The starting design is a nanobody directed at competence protein TfoX from Bacteroidota, possibly a single domain of that protein.

Target sequence: MEELSKLPNIGKTLAEKLVLIGIENASQLRNTGTENVFIRLKTVDKDACINMLCAIEGAILGIRWHDLEKVRKEELKAFFRMTNIS

Starting nanobody: QVQLQESGGGLVQAGGSLRLSCTASGRTEILIAMGWFRQAPGKEREFVATVRLLFGNTDYADSVKGRFTISRDNAKNTVYLQMNSLKPEDTAVYYCAAGKRYTSTRPEYYNYWGQGTQVTVSS

A model of the two together, with the target as the first chain:
């Protein structure tokens, strides 16, 4: 909770949503992995956006989401689009 | 914890076909992608093919496009690599890999690995 808010890109609102889905600390976040966290996040936040997805990845890596590798960012964009198929 | 078990390797003449299988067990619900890498003696491990388990989309190394097909059976937690028009250059140990990331070619992003199965293509 407070530990999550100390990670880059994760503010209080996102930290609270992560706790709601059972992610209470950085170790749990890393062990679950970005894509699986986002899948869970969408069950409680249907408005979860690409920026949240990138924020989670950056938090796991310990960097700002703007500093994500271009290849990885494109992978996450592709994943995001696939999660929104109706 | 995920475990991967490959099968289907062997000796085959050039131009022939083989089908590899890889079955995942354990906490398989966390897996996002499964795929195949290969390593010939004296060479680095190289990407062959991957399939994304939720969506079914695939990627292939250029050297195998049109000859190899990856497919999945999620009910059995199994992926297959159908290898057609085999060449002596395809001789390698083939490793199944699985990961928690939506990615294709970088082995460091695959979290779990099989023990490998030998494929030998003779002239």
């Amino acid at each position: 909770m407070e530990e999550l808010s100390k990670l880059p890109n994760i503010g209080k609102t996102l930290a609270e949503k992560l706790v709601l889905i059972g992610i209470e600390n950085a170790s749990q976040l890393r062990n679950t992995g970005t894509e699986n966290v986002f899948i869970r996040l969408k069950t409680v936040d249907k408005d979860a956006c690409i920026n949240m997805l990138c924020a989670i990845e950056g938090a796991i890596l310990g960097i700002r989401w703007h500093d994500l590798e271009k290849v990885r960012k494109e992978e996450l964009k592709a994943f995001f689009r696939m999660t929104n198929i109706s | 914890q995920v475990q991967l078990q490959e099968s289907g390797g062997g000796l085959v003449q050039a131009g022939g076909s083989l089908r590899l299988s890889c079955t995942a067990s354990g906490r398989t619900e966390i897996l996002i992608a499964m795929g195949w890498f290969r390593q010939a003696p004296g060479k680095e491990r190289e990407f062959v093919a991957t399939v994304r388990l939720l969506f079914g989309n695939t990627d292939y190394a250029d050297s195998v496009k049109g000859r190899f097909t990856i497919s999945r059976d999620n009910a059995k937690n199994t992926v297959y690599l159908q290898m057609n028009s085999l060449k002596p250059e395809d001789t390698a140990v083939y490793y199944c890999a699985a990961g928690k990331r939506y990615t294709s070619t970088r082995p460091e992003y695959y979290n779990y690995w099989g023990q490998g199965t030998q494929v030998t293509v003779s002239s």

Residues are numbered sequentially along each chain, not by an antibody scheme. All structures and binding effects here are computed; none has been measured.

The nanobody meets a largely helical surface with all three binding loops. In CDR1, Ile30 hydrogen-bonds through its backbone to the target's Asn36, and Ile32 rests against Glu35 and Asn36. In CDR2, Phe55 lies on the target's Phe79, Met82 and Thr83. CDR3 contributes Lys100 through Thr103 and Arg106, which reach the target's Asn31, Glu35, Glu57 and the stretch from Glu69 to Phe79.

Each variant is made from, and compared with, the parent sequence, meaning the best design so far. Substitutions are always in the nanobody.

## Variant 1

Is Lys100 to Tyr expected to increase the nanobody's affinity for the target?

Result: No; a large decrease is expected. In CDR3, Lys100 hydrogen-bonds to the backbone of the target's Asn31, whereas the tyrosine variant has no reliable pose. A rigid ring probably cannot reach that backbone as a long, flexible side chain does.

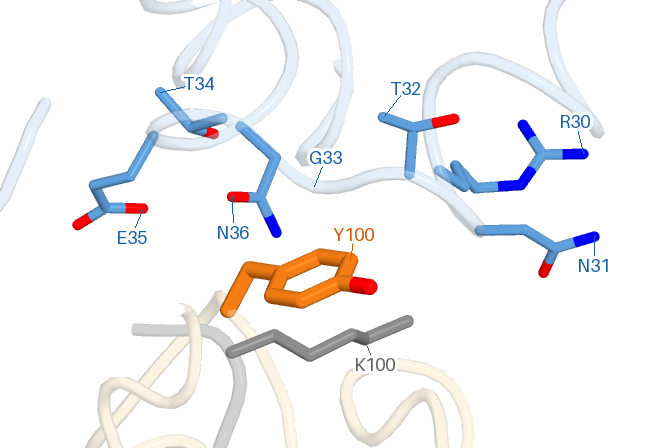
Lys100 to Tyr near the target's Asn31, with the old side chain gray, the new one orange and target residues blue. Throughout, dashed lines are the polar contacts of just the one model drawn; only those that persist from model to model count as bonds in the text.

## Variant 2

Would Tyr102 to Lys tighten or loosen the predicted grip on the target?

Result: Loosen it greatly. Tyr102, in CDR3, lies against the target's Glu35, Ala78 and Phe79 and makes backbone hydrogen bonds to Glu35 and Arg72. With lysine, no convincing complex emerges. A slender, charged chain is likely a poor replacement for a broad ring on this partly nonpolar surface.

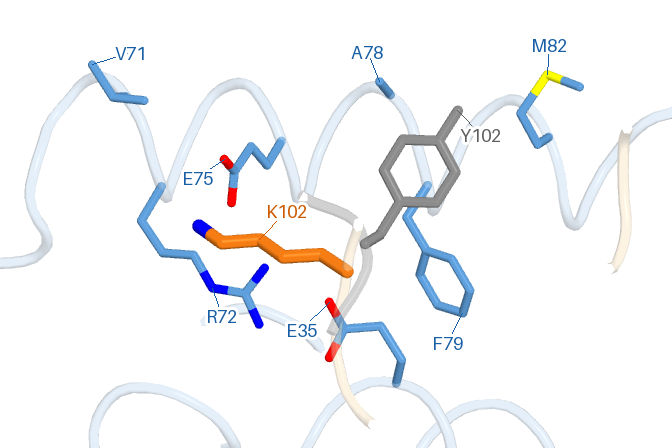
Tyr102 to Lys, overlaid on the parent's pose, with the target's Glu35, Arg72, Ala78 and Phe79.

## Variant 3

What does Lys100 to Arg do to predicted binding?

Result: It leaves binding about unchanged. Arginine keeps the hydrogen bond to the target's Asn31 backbone, and the nanobody's Arg106 gains contact with Val71. A long, positively charged donor of either kind seems to serve here. The parent retains lysine.

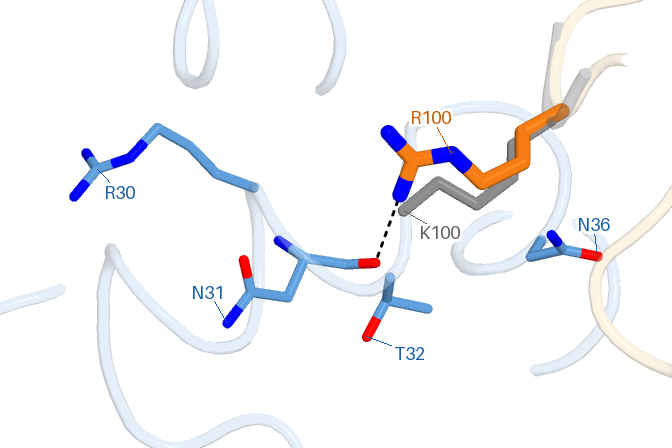
Lys100 to Arg beside the target's Arg30, Asn31, Thr32 and Asn36.

## Variant 4

Is Thr103 to Phe expected to raise affinity?

Result: No; a steep drop is expected. Thr103, in CDR3, hydrogen-bonds to the target's Glu75, and the variant cannot be placed with confidence. Phenylalanine has no hydroxyl to offer the carboxylate and is much bulkier, either of which could account for the loss.

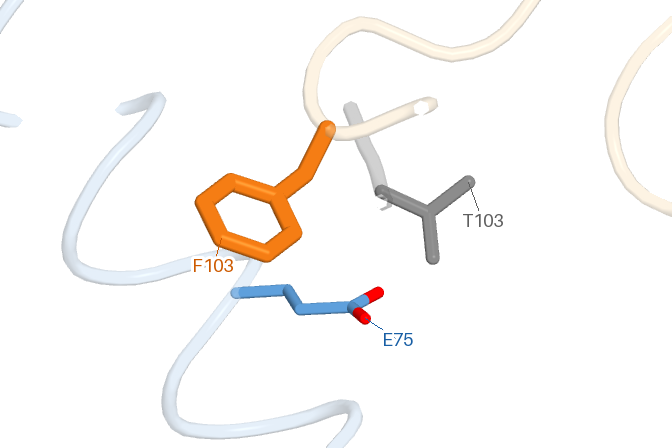
Thr103 to Phe beside the target's Glu75.

## Variant 5

Would Arg106 to Asn, together with Tyr109 to Leu, tighten or loosen the modelled grip?

Result: Neither, likely. In the parent, Arg106 forms a salt bridge with Glu69, in a target loop, and Tyr109 grazes the same residue. Neither new CDR3 side chain holds a lasting contact. The salt bridge thus appears dispensable, at least in this pairing. The parent stays as it is.

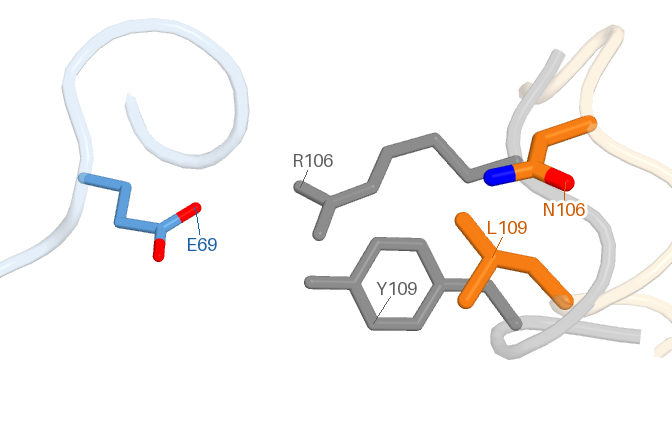
Arg106 to Asn and Tyr109 to Leu near the target's Glu69.

## Variant 6

How does Ile30 to Leu affect predicted binding?

Result: It enhances binding. Leucine preserves this CDR1 position's backbone hydrogen bond to the target's Asn36 and adds packing against Thr32 and Asn36. It branches farther from the backbone than isoleucine, which may let it settle more closely on the helix. Leu30 joins the parent sequence.

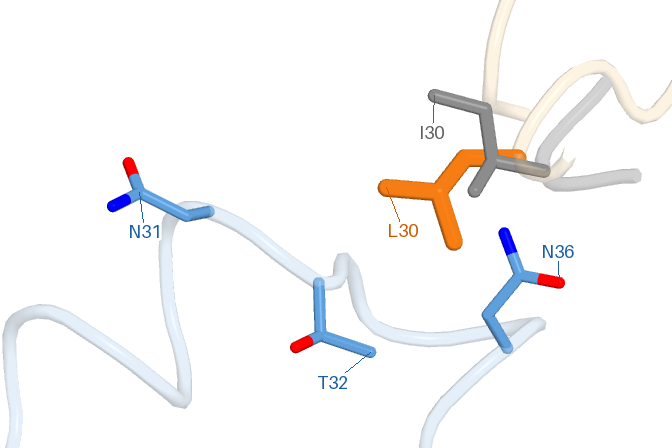
Ile30 to Leu with the target's Asn31, Thr32 and Asn36.

## Variant 7

Is Phe55 to Met expected to strengthen binding?

Result: No; a large decrease is expected. Phe55 covers the target's Phe79, Met82 and Thr83, but the methionine variant finds no dependable pose. Both side chains are hydrophobic, so this patch probably favors the flat, rigid shape of a ring.

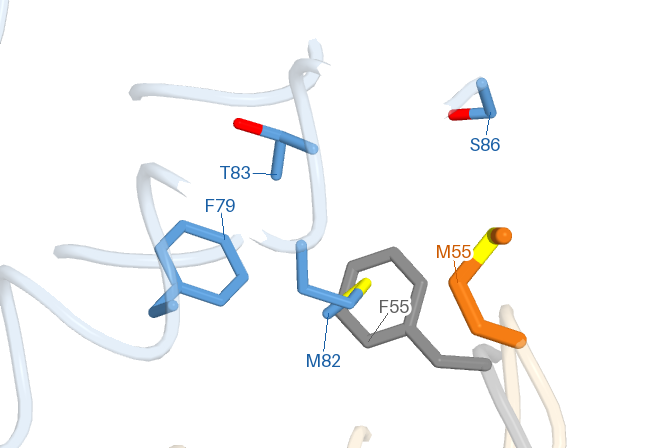
Phe55 to Met facing the target's Phe79, Met82, Thr83 and Ser86.

## Variant 8

Would Phe55 to Ser plus Asn57 to Gly tighten or loosen the predicted hold?

Result: Loosen it. Of the ring's three target partners, serine keeps only Met82. Glycine gives up the light touch of Asn57 on Met82, while the nanobody's Leu54 gains contact there. Reduced nonpolar coverage by CDR2 is a plausible cause, though the two substitutions cannot be separated. The contacts do not show why this pair costs less than methionine at 55.

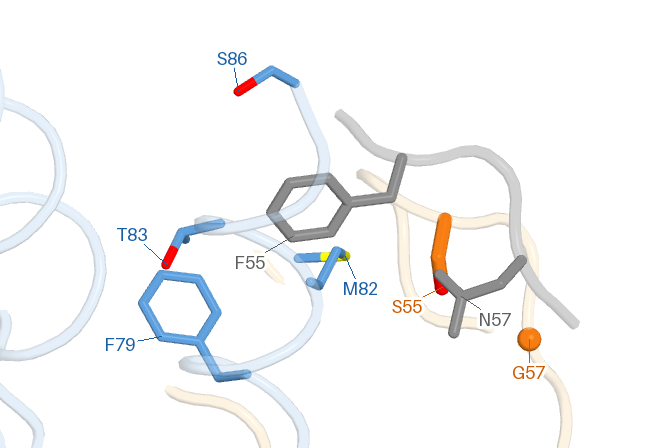
Phe55 to Ser and Asn57 to Gly near the target's Phe79, Met82 and Thr83.

## Variant 9

What does Arg101 to Gly do to computed binding?

Result: It severely impairs binding. In the current parent, this CDR3 arginine forms a salt bridge with the target's Glu75 and leans on Arg72 despite their like charges. With glycine, the pose becomes uncertain. Losing the side chain removes both charge pairing and packing, and may also make the loop too flexible.

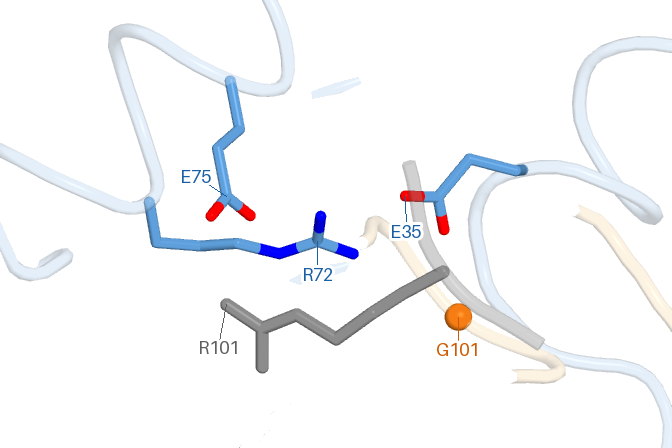
Arg101 to Gly, overlaid on the parent's pose, with the target's Glu35, Arg72 and Glu75.

## Variant 10

Are Arg101 to Glu and Tyr102 to Glu together expected to increase affinity?

Result: No; a large decrease is expected. No trustworthy pose remains to replace the salt bridge from Arg101 to the target's Glu75, or the packing of Tyr102 on Glu35, Ala78 and Phe79. Two new carboxylates would probably be repelled by the target's glutamates, although neither substitution can be blamed individually.

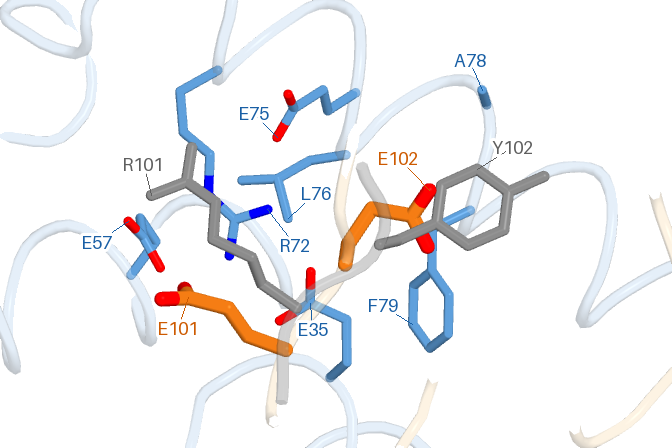
Arg101 to Glu and Tyr102 to Glu, overlaid on the parent's pose, with the target's Glu35, Glu57, Arg72, Glu75 and Phe79.

## Variant 11

Would Thr105 to Ile with Tyr109 to Glu tighten or loosen the predicted grip?

Result: Tighten it. Position 105 in CDR3 has no persistent target contact before or after. Tyr109 only brushes the target's Glu69, Val71 and Glu75, and its replacement puts a negative charge near Glu75, which would ordinarily be unfavorable. These contacts do not explain the gain, and neither substitution can claim it alone. Both are carried forward.

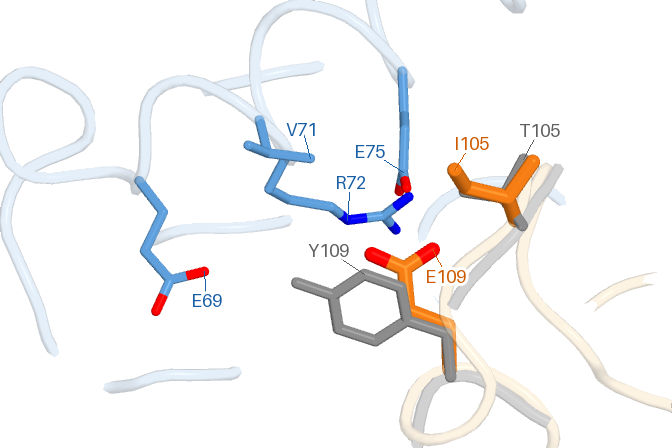
Thr105 to Ile and Tyr109 to Glu with the target's Glu69, Val71, Arg72 and Glu75.

## Variant 12

What effect does Tyr102 to Met have on modelled binding?

Result: It greatly impairs binding. In this parent, Tyr102 touches the target's Met82 as well as Glu35, Ala78 and Phe79, and keeps its backbone hydrogen bond to Glu35. Methionine yields no reliable pose. Since an uncharged chain fares poorly just as lysine does, the site likely depends on tyrosine's broad aromatic surface.

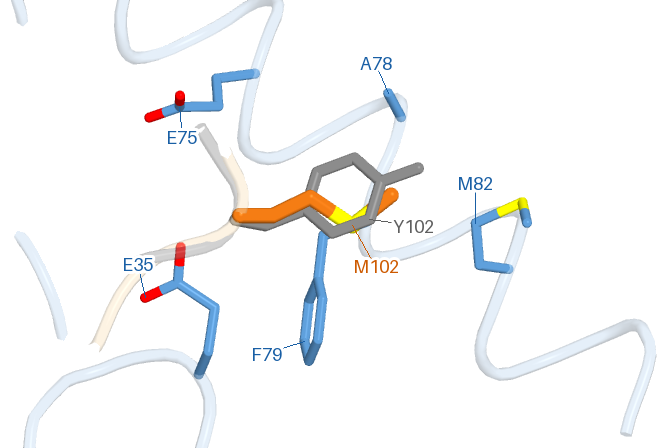
Tyr102 to Met among the target's Glu35, Glu75, Ala78, Phe79 and Met82.

## Variant 13

Is Asn57 to Leu expected to improve affinity?

Result: No; a sharp fall is expected. The nanobody's Asn57 just skims the target's Met82. Leucine packs against it, but Tyr102 loses its own contact with that methionine. The new CDR2 contact may come at the expense of a more useful one in CDR3.

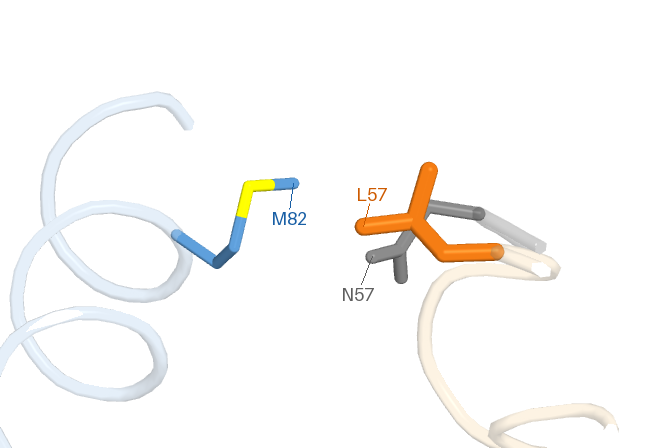
Asn57 to Leu beside the target's Met82.

## Variant 14

Would Leu30 to Pro combined with Arg106 to Tyr tighten or loosen the computed grip?

Result: Loosen it considerably. Proline keeps the backbone hydrogen bond and packing with the target's Asn36 but loses Thr32. Arg106 in this parent forms salt bridges with Glu69 and Glu75 and rests on Val71; tyrosine retains only a faint touch on Val71.

Elsewhere, the nanobody's Glu29 gains contact with Thr32 and a salt bridge with Arg40, and Phe55 gains contact with Thr83. These evidently do not compensate, and either substitution or both could be responsible.

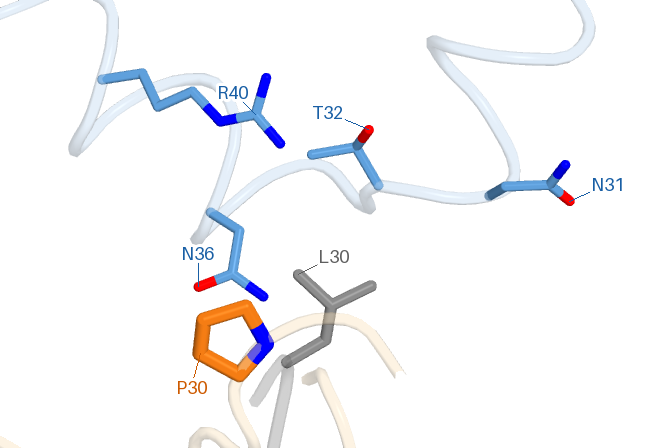
Leu30 to Pro with the target's Asn31, Thr32, Asn36 and Arg40.

## Variant 15

What does Ala33 to Thr do to predicted binding?

Result: It enhances binding. Neither residue at this CDR1 position makes steady contact with the target, but Phe55 regains the contact with the target's Thr83 seen in the starting design. The effect is presumably indirect, perhaps through the positioning of neighboring loops. Thr33 enters the parent sequence.

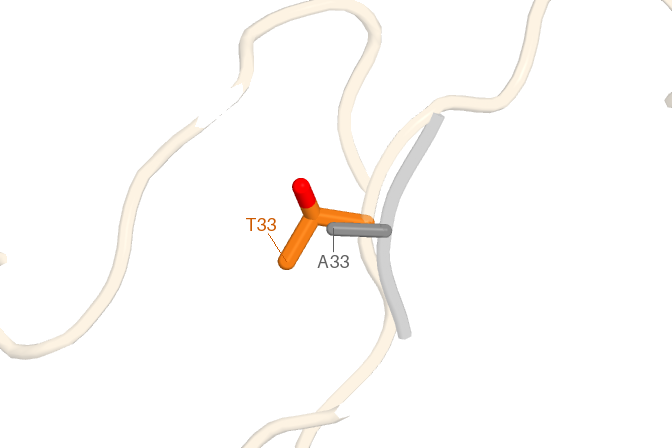
Ala33 to Thr, with no target residue close enough to be drawn.

## Variant 16

Is Thr103 to Phe expected to increase affinity in the current parent sequence?

Result: No; a large decrease is again expected. This time the ring lies against the target's Glu75 and Ala78, replacing the hydrogen bond to Glu75. Meanwhile Leu30 loses its packing on Asn36, Tyr102 its contact with Ala78, and Arg106 its salt bridge with Glu69. The added bulk seems to unsettle the wider interface.

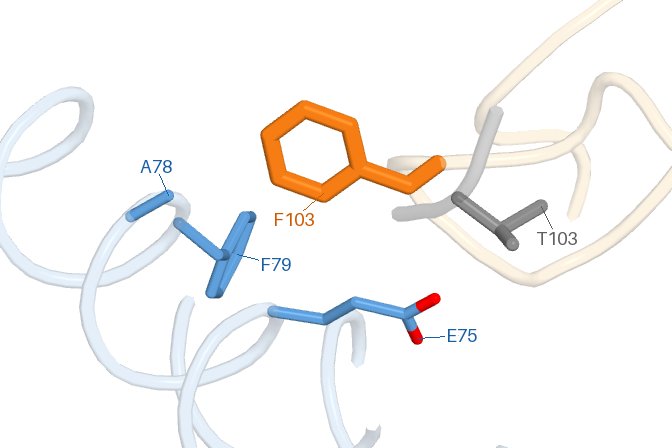
Thr103 to Phe with the target's Glu75, Ala78 and Phe79.

## The resulting design

The best design overall is variant 15, which carries Ile30 to Leu, Ala33 to Thr, Thr105 to Ile and Tyr109 to Glu. Its predicted binding is far better than that of the start, and its interface is modelled with confidence.

Final nanobody: QVQLQESGGGLVQAGGSLRLSCTASGRTELLITMGWFRQAPGKEREFVATVRLLFGNTDYADSVKGRFTISRDNAKNTVYLQMNSLKPEDTAVYYCAAGKRYTSIRPEEYNYWGQGTQVTVSS

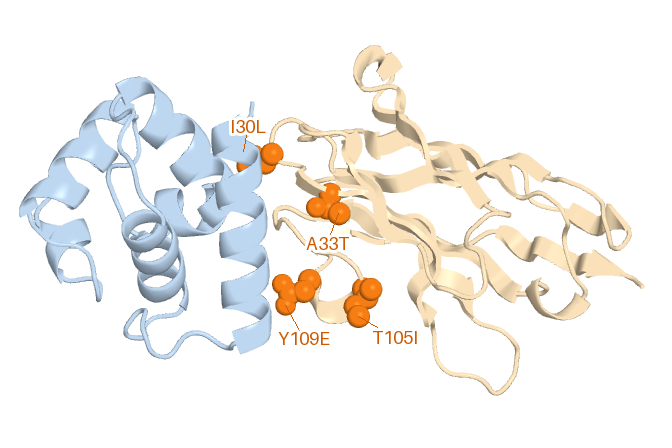
The final complex, with the target pale blue, the nanobody pale orange and side chains that differ from the start as orange spheres.

## What the target wants

The predictions favor two aromatic anchors on the nanobody: Phe55 over the target's Phe79, Met82 and Thr83, and Tyr102 against Glu35, Ala78, Phe79 and Met82. In CDR1, leucine at 30 suits the target's Thr32 and Asn36, supported by Ile32, which goes untested.

On the polar side, they favor lysine or arginine at 100 for the target's Asn31 backbone, and a small hydrogen-bonding residue, threonine, at 103 for Glu75. Arginine suits position 101, where it lies on Arg72 and pairs with Glu75 or, in the final model, Glu57. Arg106 reaches Glu69 and Glu75 but appears more negotiable. Thr33 and the pair Ile105 and Glu109 are also favored, though direct contacts do not explain why.

The predictions argue against replacing either anchor with a flexible or small side chain, putting rings at 100 or 103, stripping Arg101, or making 101 and 102 both acidic. They also disfavor leucine at 57 and the combination of Pro30 with Tyr106. On this surface, a new contact can accompany weaker predicted binding when established ones are lost.